Editing a minibinder against a thioredoxin domain

The target is a thioredoxin domain-containing protein from the Parcubacteria group.

Target sequence: MTIMKIIKFTALWCADCIVMRKTWVEISETFPQLEIEEYDFDEHEDVLKNYDVKKVPLTIFLDAEGNEVLRLEGMQNKKDLMEIIEQNLK

Starting binder: NNEILELILELAPGLSLPELARALKELIRTTEVDKPEFFEVLIEILEFFAEKSDDRRRRRALRKYIRAFKKIRNNPDVDEEVYILYLEELISI

Structure prediction before any mutation:
Amino acid sequence: MTIMKIIKFTALWCADCIVMRKTWVEISETFPQLEIEEYDFDEHEDVLKNYDVKKVPLTIFLDAEGNEVLRLEGMQNKKDLMEIIEQNLK
Amino acid sequence: NNEILELILELAPGLSLPELARALKELIRTTEVDKPEFFEVLIEILEFFAEKSDDRRRRRALRKYIRAFKKIRNNPDVDEEVYILYLEELISI
């Protein structure tokens, strides 16, 4: 297993983020062992700076030591995102 | 349709936010809606409920939606499916 945690960045004005919400519900139900944190782009300046967040949606995968191992910028379809998660949890 | 949106605004004081959100969903499904006007109606409804609410967390949540809608009301890339998703969130808030 190469990932332990996902950090995602969203905003209410981000239409793609809103579309992806259903996908994230399905991911959390499919992979209950996976820790998923969400940060609002407009509210968490320190976290935004730490991860160099420039736009949303943004999905960051962290390993067990907290190191960034993958970064997905922009809209992701459910099938692609779930395949990436499955491949990296094994 | 300006006339139906104006009617919804006139009815707003007598309805809950979920009832208004459901009415707006039906409007989108049954008629063509001008996007800027749709979001202006949503903003006015949310401002009414934010001002009426005694709950600080609810007021803050409503104001976050107001700011978001002000940003996207003139964005041509936001399509009708996204309007419905926003309205579904407001039903559960």
């Amino acid at each position: 297993m190469t990932i332990m945690k996902i950090i995602k960045f969203t905003a209410l004005w981000c239409a793609d983020c809103i579309v992806m919400r259903k996908t994230w519900v399905e991911i959390s139900e499919t992979f209950p062992q996976l820790e998923i944190e969400e940060y609002d782009f407009d509210e968490h300046e320190d976290v935004l700076k730490n991860y160099d967040v420039k736009k949303v949606p943004l999905t960051i995968f962290l390993d067990a030591e907290g190191n960034e191992v993958l970064r997905l910028e922009g809209m992701q379809n459910k099938k692609d995102l779930m395949e990436i998660i499955e491949q990296n949890l094994k | 349709n300006n006339e139906i949106l104006e009617l919804i605004l006139e009815l707003a004081p007598g309805l809950s936010l979920p009832e208004l959100a459901r009415a707006l969903k039906e409007l989108i499904r049954t008629t063509e809606v001008d996007k800027p006007e749709f979001f202006e109606v949503l903003i006015e409804i949310l401002e009414f409920f934010a001002e009426k609410s005694d709950d600080r967390r609810r007021r803050r949540a409503l104001r976050k939606y107001i700011r978001a809608f002000k940003k996207i009301r003139n964005n041509p890339d936001v399509d009708e499916e996204v309007y419905i998703l926003y309205l579904e969130e407001l039903i559960s808030i």

Every structure and outcome here is a computer prediction, not a measurement.

Step 1. Is predicted binding tighter or looser after changing the binder's Tyr65 to Ile, Lys71 to Asn, Val82 to Leu and Glu89 to Tyr?

Result: Much looser. In the starting design, binder Tyr65 and Lys71 on helix 4 rest against the target's Leu12 and Trp13, neighbors in a loop. On helix 5, binder Val82 meets target Ala15, and binder Glu89 forms a salt bridge with target Arg21. The variant cannot be placed reliably on the target. Tyrosine lacks the charge for that bridge, but no single edit can be blamed. The starting design remains the incumbent, the best so far and the base for the next step.

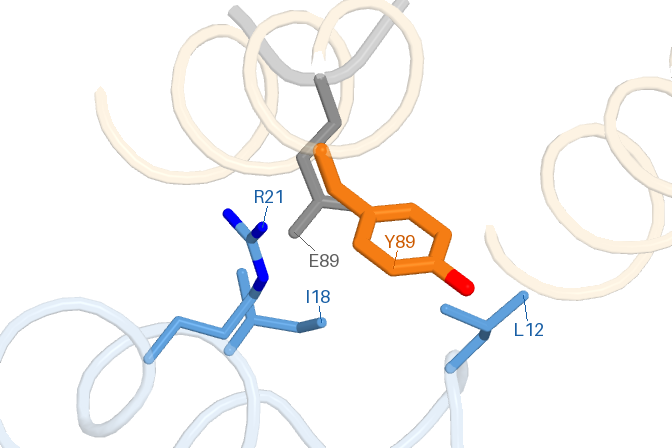
Binder Glu89 to Tyr near target Leu12, Ile18 and Arg21, with the old side chain gray, the new one orange and target residues blue. Each close-up shows one of several predicted models, with close polar atoms joined by dashes; the description keeps to bonds found in a majority of the models.

Step 2. With binder Leu85 to Asp, is the design predicted to hold the target as well as before?

Result: No, far less well. Leu85, on helix 5, lies against the target's helical Ile18 and Val19, and with aspartate there is no convincing bound arrangement. A short, charged side chain is probably a poor partner for these greasy residues. The edit is dropped.

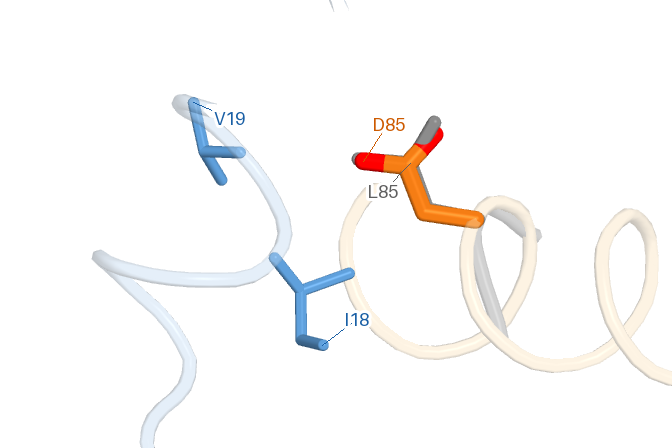
Binder Leu85 to Asp, with target Ile18 and Val19.

Step 3. Is modelled binding impaired by binder Gly14 to Glu?

Result: No, it is preserved. This helix 1 position has no lasting contact with the target as either residue, which may be why the added charge matters so little. The incumbent stays.

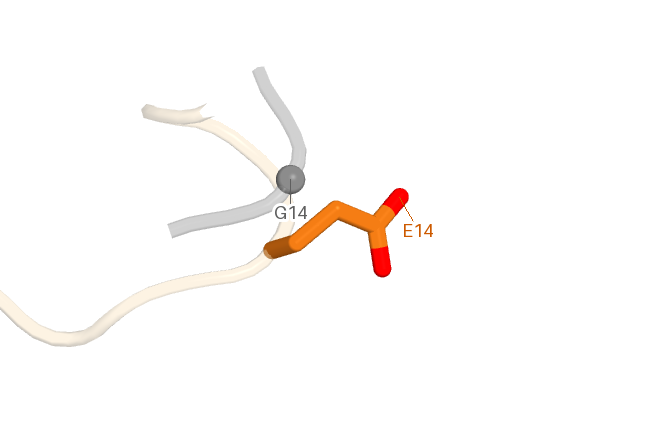
Binder Gly14 to Glu, with no target residue close enough to draw.

Step 4. Before binder Leu42 to Met goes on the order sheet, is it expected to hurt binding?

Result: No, it is expected to help. Neither side chain at this helix 3 position keeps contact with the target. Elsewhere, binder Ile72 gains a contact with target Ala15, while binder Tyr86 stops leaning on target Leu12. The flexible methionine may let the helices settle differently, though the contacts do not really explain the gain. This variant becomes the incumbent.

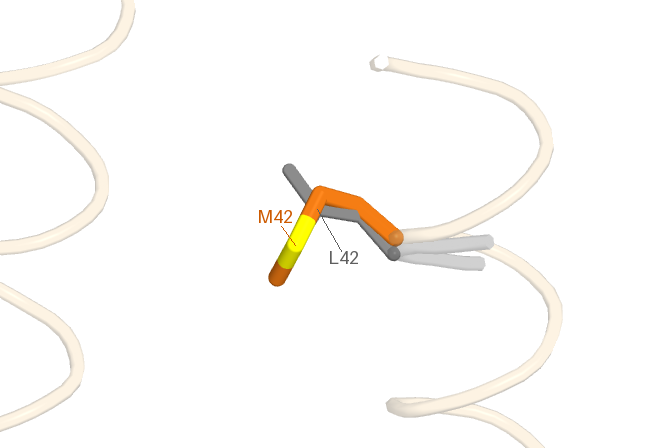
Binder Leu42 to Met, with no target residue within drawing range.

Step 5. What is the expected affinity change for binder Leu9 to Ala with Ile72 to Met?

Result: An increase. Position 9, on helix 1, stays out of the interface. On helix 4, Ile72 was touching target Ala15, whereas Met72 lies against target Trp13. A long, pliable, sulfur-bearing side chain suits an aromatic ring, so that is a plausible source of the gain, but the edits are not tested apart. Both are carried forward.

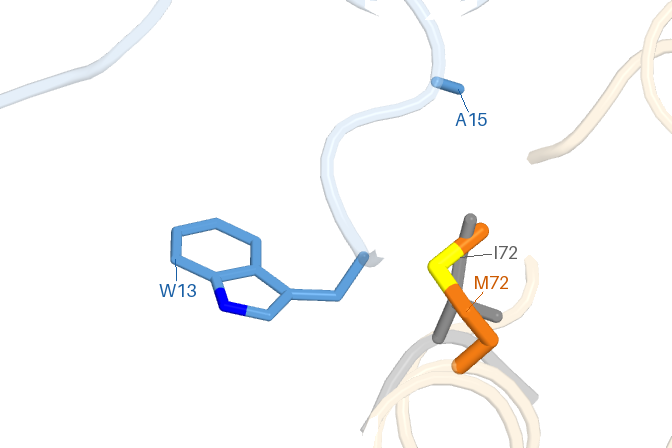
Binder Ile72 to Met, with target Trp13 and Ala15.

Step 6. Is computed binding tighter or looser after binder Tyr65 to Glu, Lys71 to Ser, Tyr86 to Val and Glu89 to Lys?

Result: Far looser, with no trustworthy complex. In the incumbent, Tyr86 on helix 5 hydrogen-bonds to the backbone of target Leu12 and sits against target Leu12 and Ile18. Valine has neither the hydroxyl nor the reach. Lys89 would offer target Arg21 a like charge, Glu65 would put an acid by Leu12, and Ser71 would cover less of Trp13. Any of these could contribute, and none is kept.

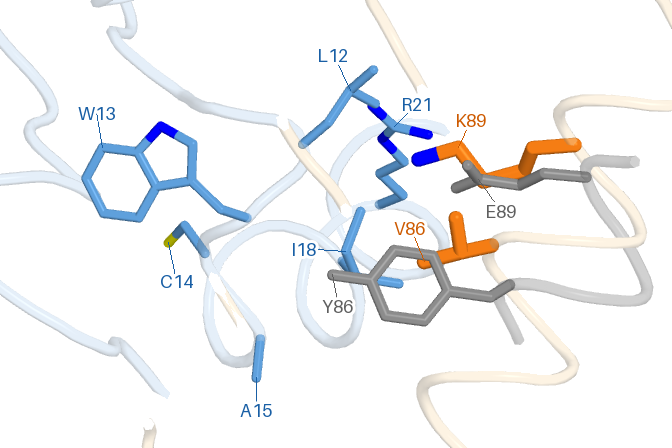
Binder Glu89 to Lys and Tyr86 to Val, with target residues including Leu12, Ile18 and Arg21.

Step 7. With binder Tyr65 to Trp, Lys71 to Gln, Val82 to Leu and Leu85 to Tyr, does the modelled grip remain as good?

Result: No, it is much weaker. The old side chains touch target Leu12, Trp13, Ala15, and Ile18 with Val19, respectively, while the variant finds no dependable position. The edits at 65, 82 and 85 all add bulk, so crowding is one possible cause. The incumbent is unchanged.

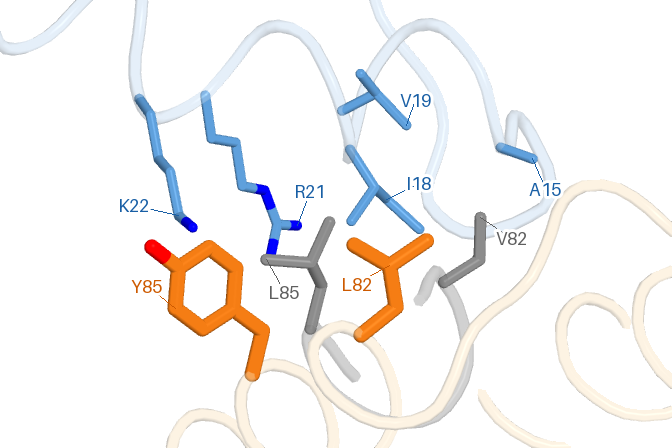
Binder Leu85 to Tyr and Val82 to Leu, with target residues including Ala15, Ile18 and Val19.

Step 8. Is predicted binding impaired by binder Leu85 to Ser?

Result: Yes, severely, and the binder's placement becomes uncertain. Serine is uncharged, so aspartate's charge is unlikely to be the whole story in step 2. This incumbent seems to rely on leucine's nonpolar contact with target Ile18 and Val19, and Leu85 stays.

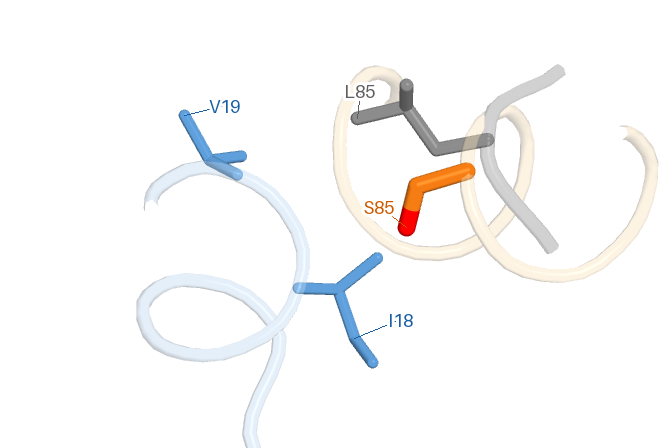
Binder Leu85 to Ser, with target Ile18 and Val19.

Step 9. Before we order binder Lys71 to Val with Val82 to Met, are they expected to hurt binding?

Result: Yes, predicted binding suffers greatly, and no reliable complex emerges. Lysine's long carbon chain can lie along target Trp13, which stubby valine may not reach. Methionine may be too long for the place Val82 fills by target Ala15. We cannot tell which matters more, and both edits are discarded.

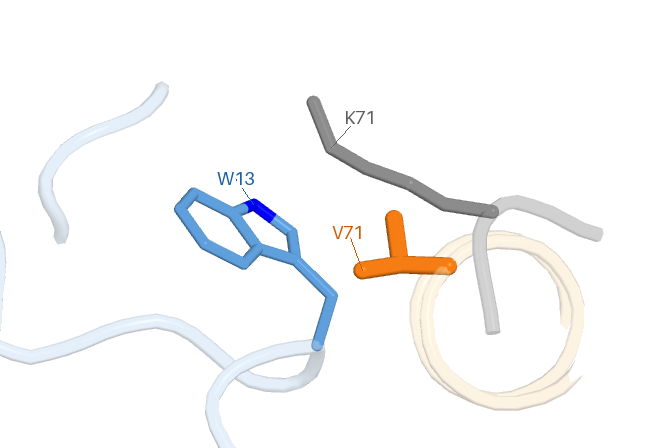
Binder Lys71 to Val, with target Trp13.

Step 10. What affinity change is expected from binder Ala68 to Ile, Lys71 to Phe, Val82 to Ala and Leu85 to Ile?

Result: A large decrease, without a credible bound structure. Ala68, on helix 4, nestles against target Leu12 and Trp13, where isoleucine may not fit. The other edits reshape the side chains facing target Trp13, Ala15, Ile18 and Val19. Every new residue is nonpolar, so greasiness alone is apparently not enough. The incumbent stands.

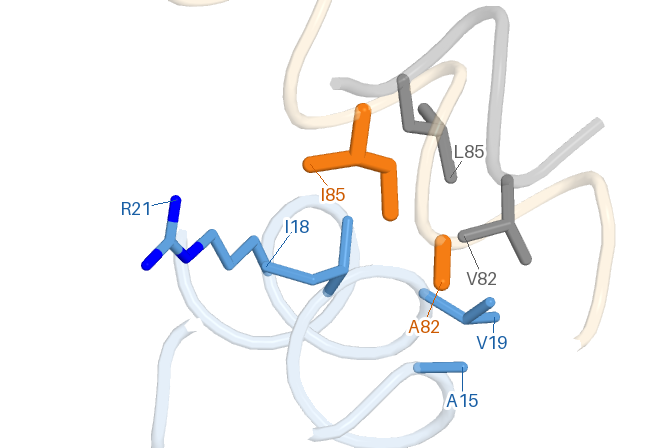
Binder Leu85 to Ile and Val82 to Ala, with target residues including Ala15, Ile18 and Val19.

Step 11. Is predicted binding tighter or looser after binder Glu89 to Asp?

Result: Tighter. Glu89 both rested against target Arg21 and formed a salt bridge with it. Aspartate, one carbon shorter, keeps only the bridge, and binder Leu85 loses touch with target Val19. The shorter acid may hold the charge pair with less freedom of movement, but the contacts themselves show no gain. Asp89 joins the incumbent.

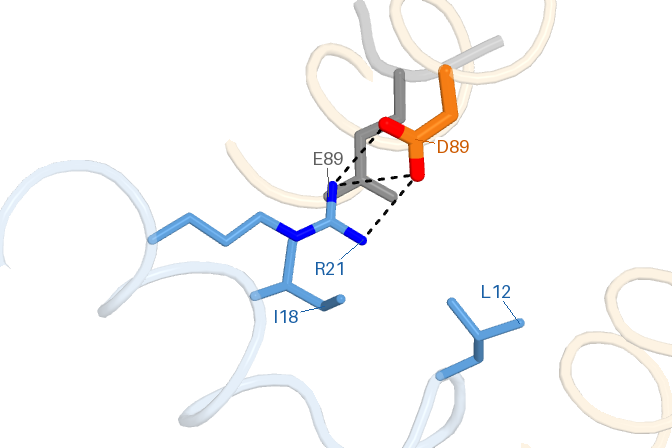
Binder Glu89 to Asp, with target Leu12, Ile18 and Arg21.

Step 12. Is the binder Lys64 to Arg variant predicted to hold on as well as before?

Result: Yes, just about as well. Lys64, on helix 4, touches target Leu12 and forms salt bridges with target Asp40, on a strand, and Glu43, in a loop. Arginine does the same and also lies against Glu43. The shared positive charge seems to be what counts, and the incumbent keeps lysine.

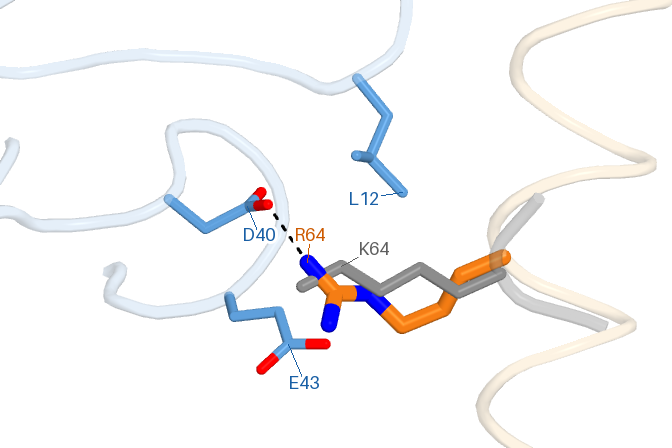
Binder Lys64 to Arg, with target Leu12, Asp40 and Glu43.

Step 13. Is modelled binding impaired by binder Glu6 to Ser, Lys64 to Arg, Asp79 to Pro and Leu85 to Ser together?

Result: Not at all; it is enhanced. Position 6, on helix 1, remains out of contact, and Arg64 behaves as in step 12. Loop residue Asp79 had no lasting contact, whereas Pro79 grazes target Ala15 and Val19. Leu85 lay against target Ile18, while Ser85 only brushes Ile18 and Arg21. Binder Glu81 newly rests against target Val19.

Recall that Ser85 alone was very damaging in step 8. Since then Asp89 has arrived and Leu85 has already let go of Val19. Perhaps the rigid proline and the Glu81 contact now support this end of helix 5, making leucine dispensable. No single edit can take the credit, and all four enter the incumbent.

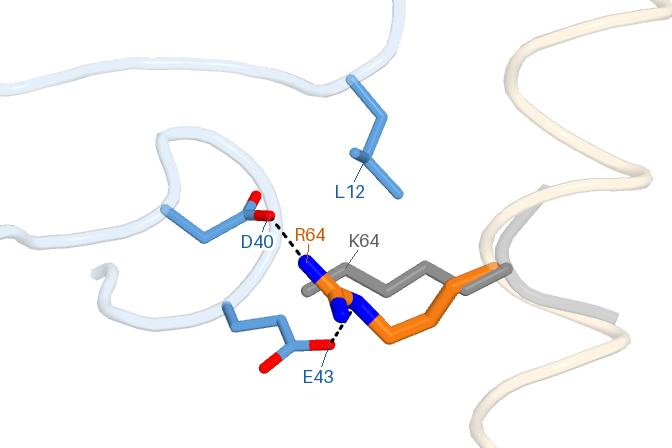
Binder Lys64 to Arg, with target Leu12, Asp40 and Glu43.

Step 14. Before binder Ala50 to His goes on the order sheet, is it expected to hurt binding?

Result: Yes, predicted binding suffers badly. Ala50, on helix 3, has no regular contact with the target, yet the variant cannot be positioned with any certainty. The contacts do not explain this, though the larger ring might disturb the binder's own fold. Alanine stays.

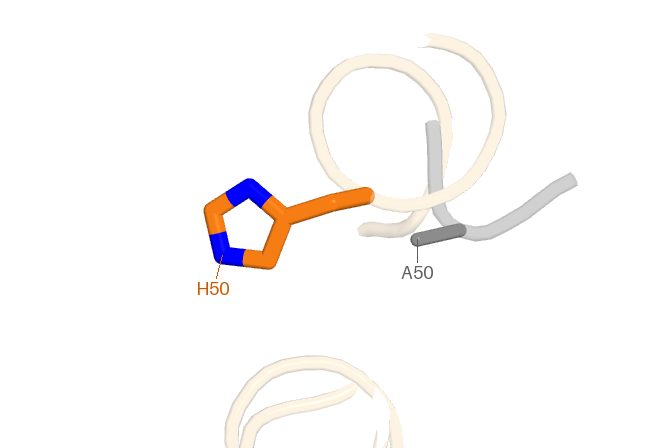
Binder Ala50 to His, with no target residue near enough to show.

Step 15. What is the expected affinity change for binder Tyr65 to Asp, Glu81 to Tyr, Val82 to Tyr and Ser85 to Gly?

Result: A steep decrease, with no believable placement. Asp65 would replace the ring against target Leu12 with a charge. Large rings would have to fit where Glu81 meets target Val19 and Val82 meets target Ala15 and Ile18. Glycine gives up serine's light contacts and may loosen helix 5. These are all suspects, and the set is dropped.

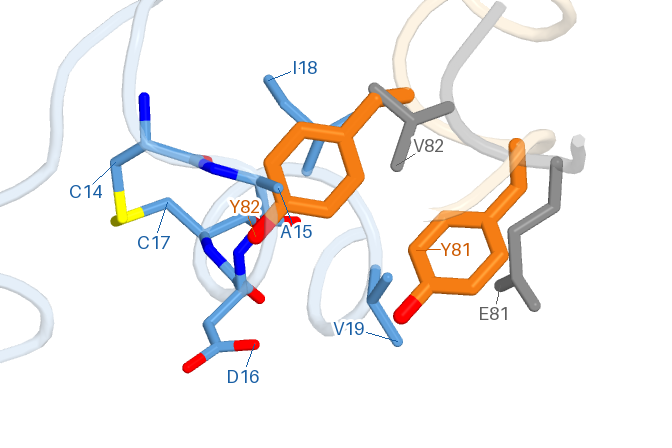
Binder Val82 to Tyr and Glu81 to Tyr, with target residues including Ala15, Ile18 and Val19.

Step 16. Is computed binding tighter or looser after binder Ala68 to Lys, Val82 to Ile, Tyr86 to Phe and Asp89 to Gln?

Result: Much looser, and the bound arrangement is unresolved. Lysine is long and charged for alanine's place by target Leu12 and Trp13, and isoleucine adds bulk by Ala15 and Ile18. Phenylalanine cannot hydrogen-bond to the Leu12 backbone, and glutamine cannot form a salt bridge with Arg21. The blame cannot be divided, and the incumbent stays.

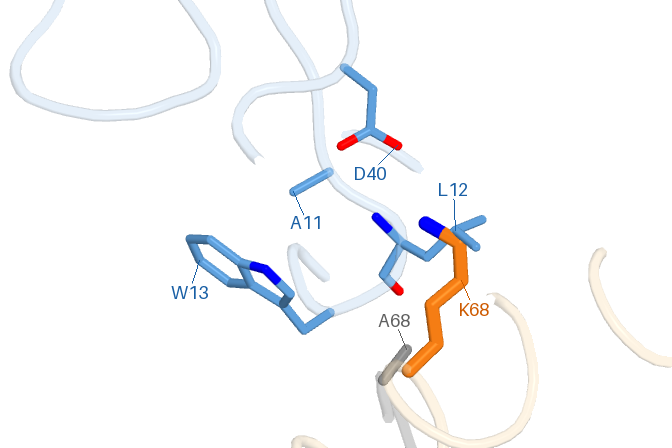
Binder Ala68 to Lys, with target residues including Leu12, Trp13 and Asp40.

Step 17. With binder Arg60 to His, is the design predicted to hold the target as well as before?

Result: Yes, about equally well. Arg60, on helix 4, only skims target Glu43, and histidine makes a hydrogen bond to it. A bond at the rim presumably gains little over one to water. The edit is not carried forward.

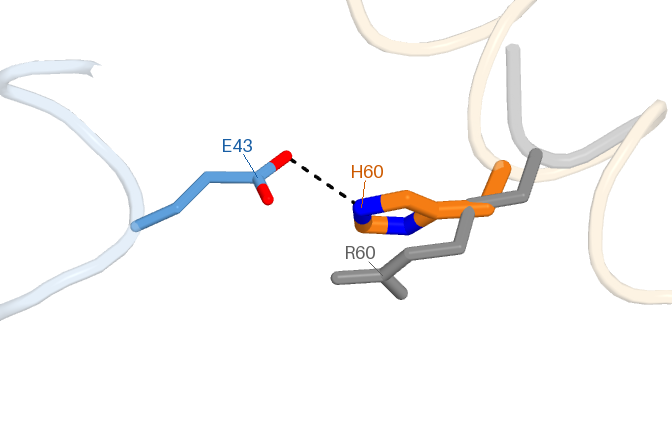
Binder Arg60 to His, with target Glu43.

The best design overall comes from step 13, with a confidently modelled interface and far better predicted binding than the start. It carries Glu6 to Ser, Leu9 to Ala, Leu42 to Met, Lys64 to Arg, Ile72 to Met, Asp79 to Pro, Leu85 to Ser and Glu89 to Asp.

Final binder: NNEILSLIAELAPGLSLPELARALKELIRTTEVDKPEFFEVMIEILEFFAEKSDDRRRRRALRRYIRAFKKMRNNPDVPEEVYISYLEDLISI

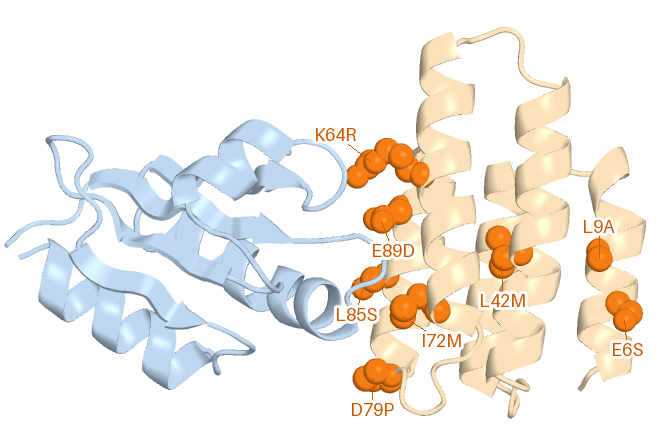
The whole final complex, with the target pale blue, the binder pale orange and side chains that differ from the start as orange spheres.

So what does this target want? The predictions favor a close nonpolar fit around its Leu12, Trp13, Ala15, Ile18 and Val19. Binder helix 4 supplies an aromatic Tyr65 and a small Ala68 at Leu12, with the long chains of Lys71 and Met72 at Trp13. Helix 5 supplies a compact Val82 at Ala15 and Ile18, Glu81 against Val19, and Tyr86, which both covers nonpolar surface and hydrogen-bonds to the Leu12 backbone. These positions were edited only in groups, so their individual requirements are inferred.

Around that patch, the predictions favor complementary charges: lysine or arginine at binder position 64 for target Asp40 and Glu43, and an acid at 89, preferably aspartate, for target Arg21. They disfavor replacing several central side chains at once, histidine at 50 despite its lack of target contact, and a small polar residue at 85 as a lone edit. Serine there is favored only alongside the other edits of the final design.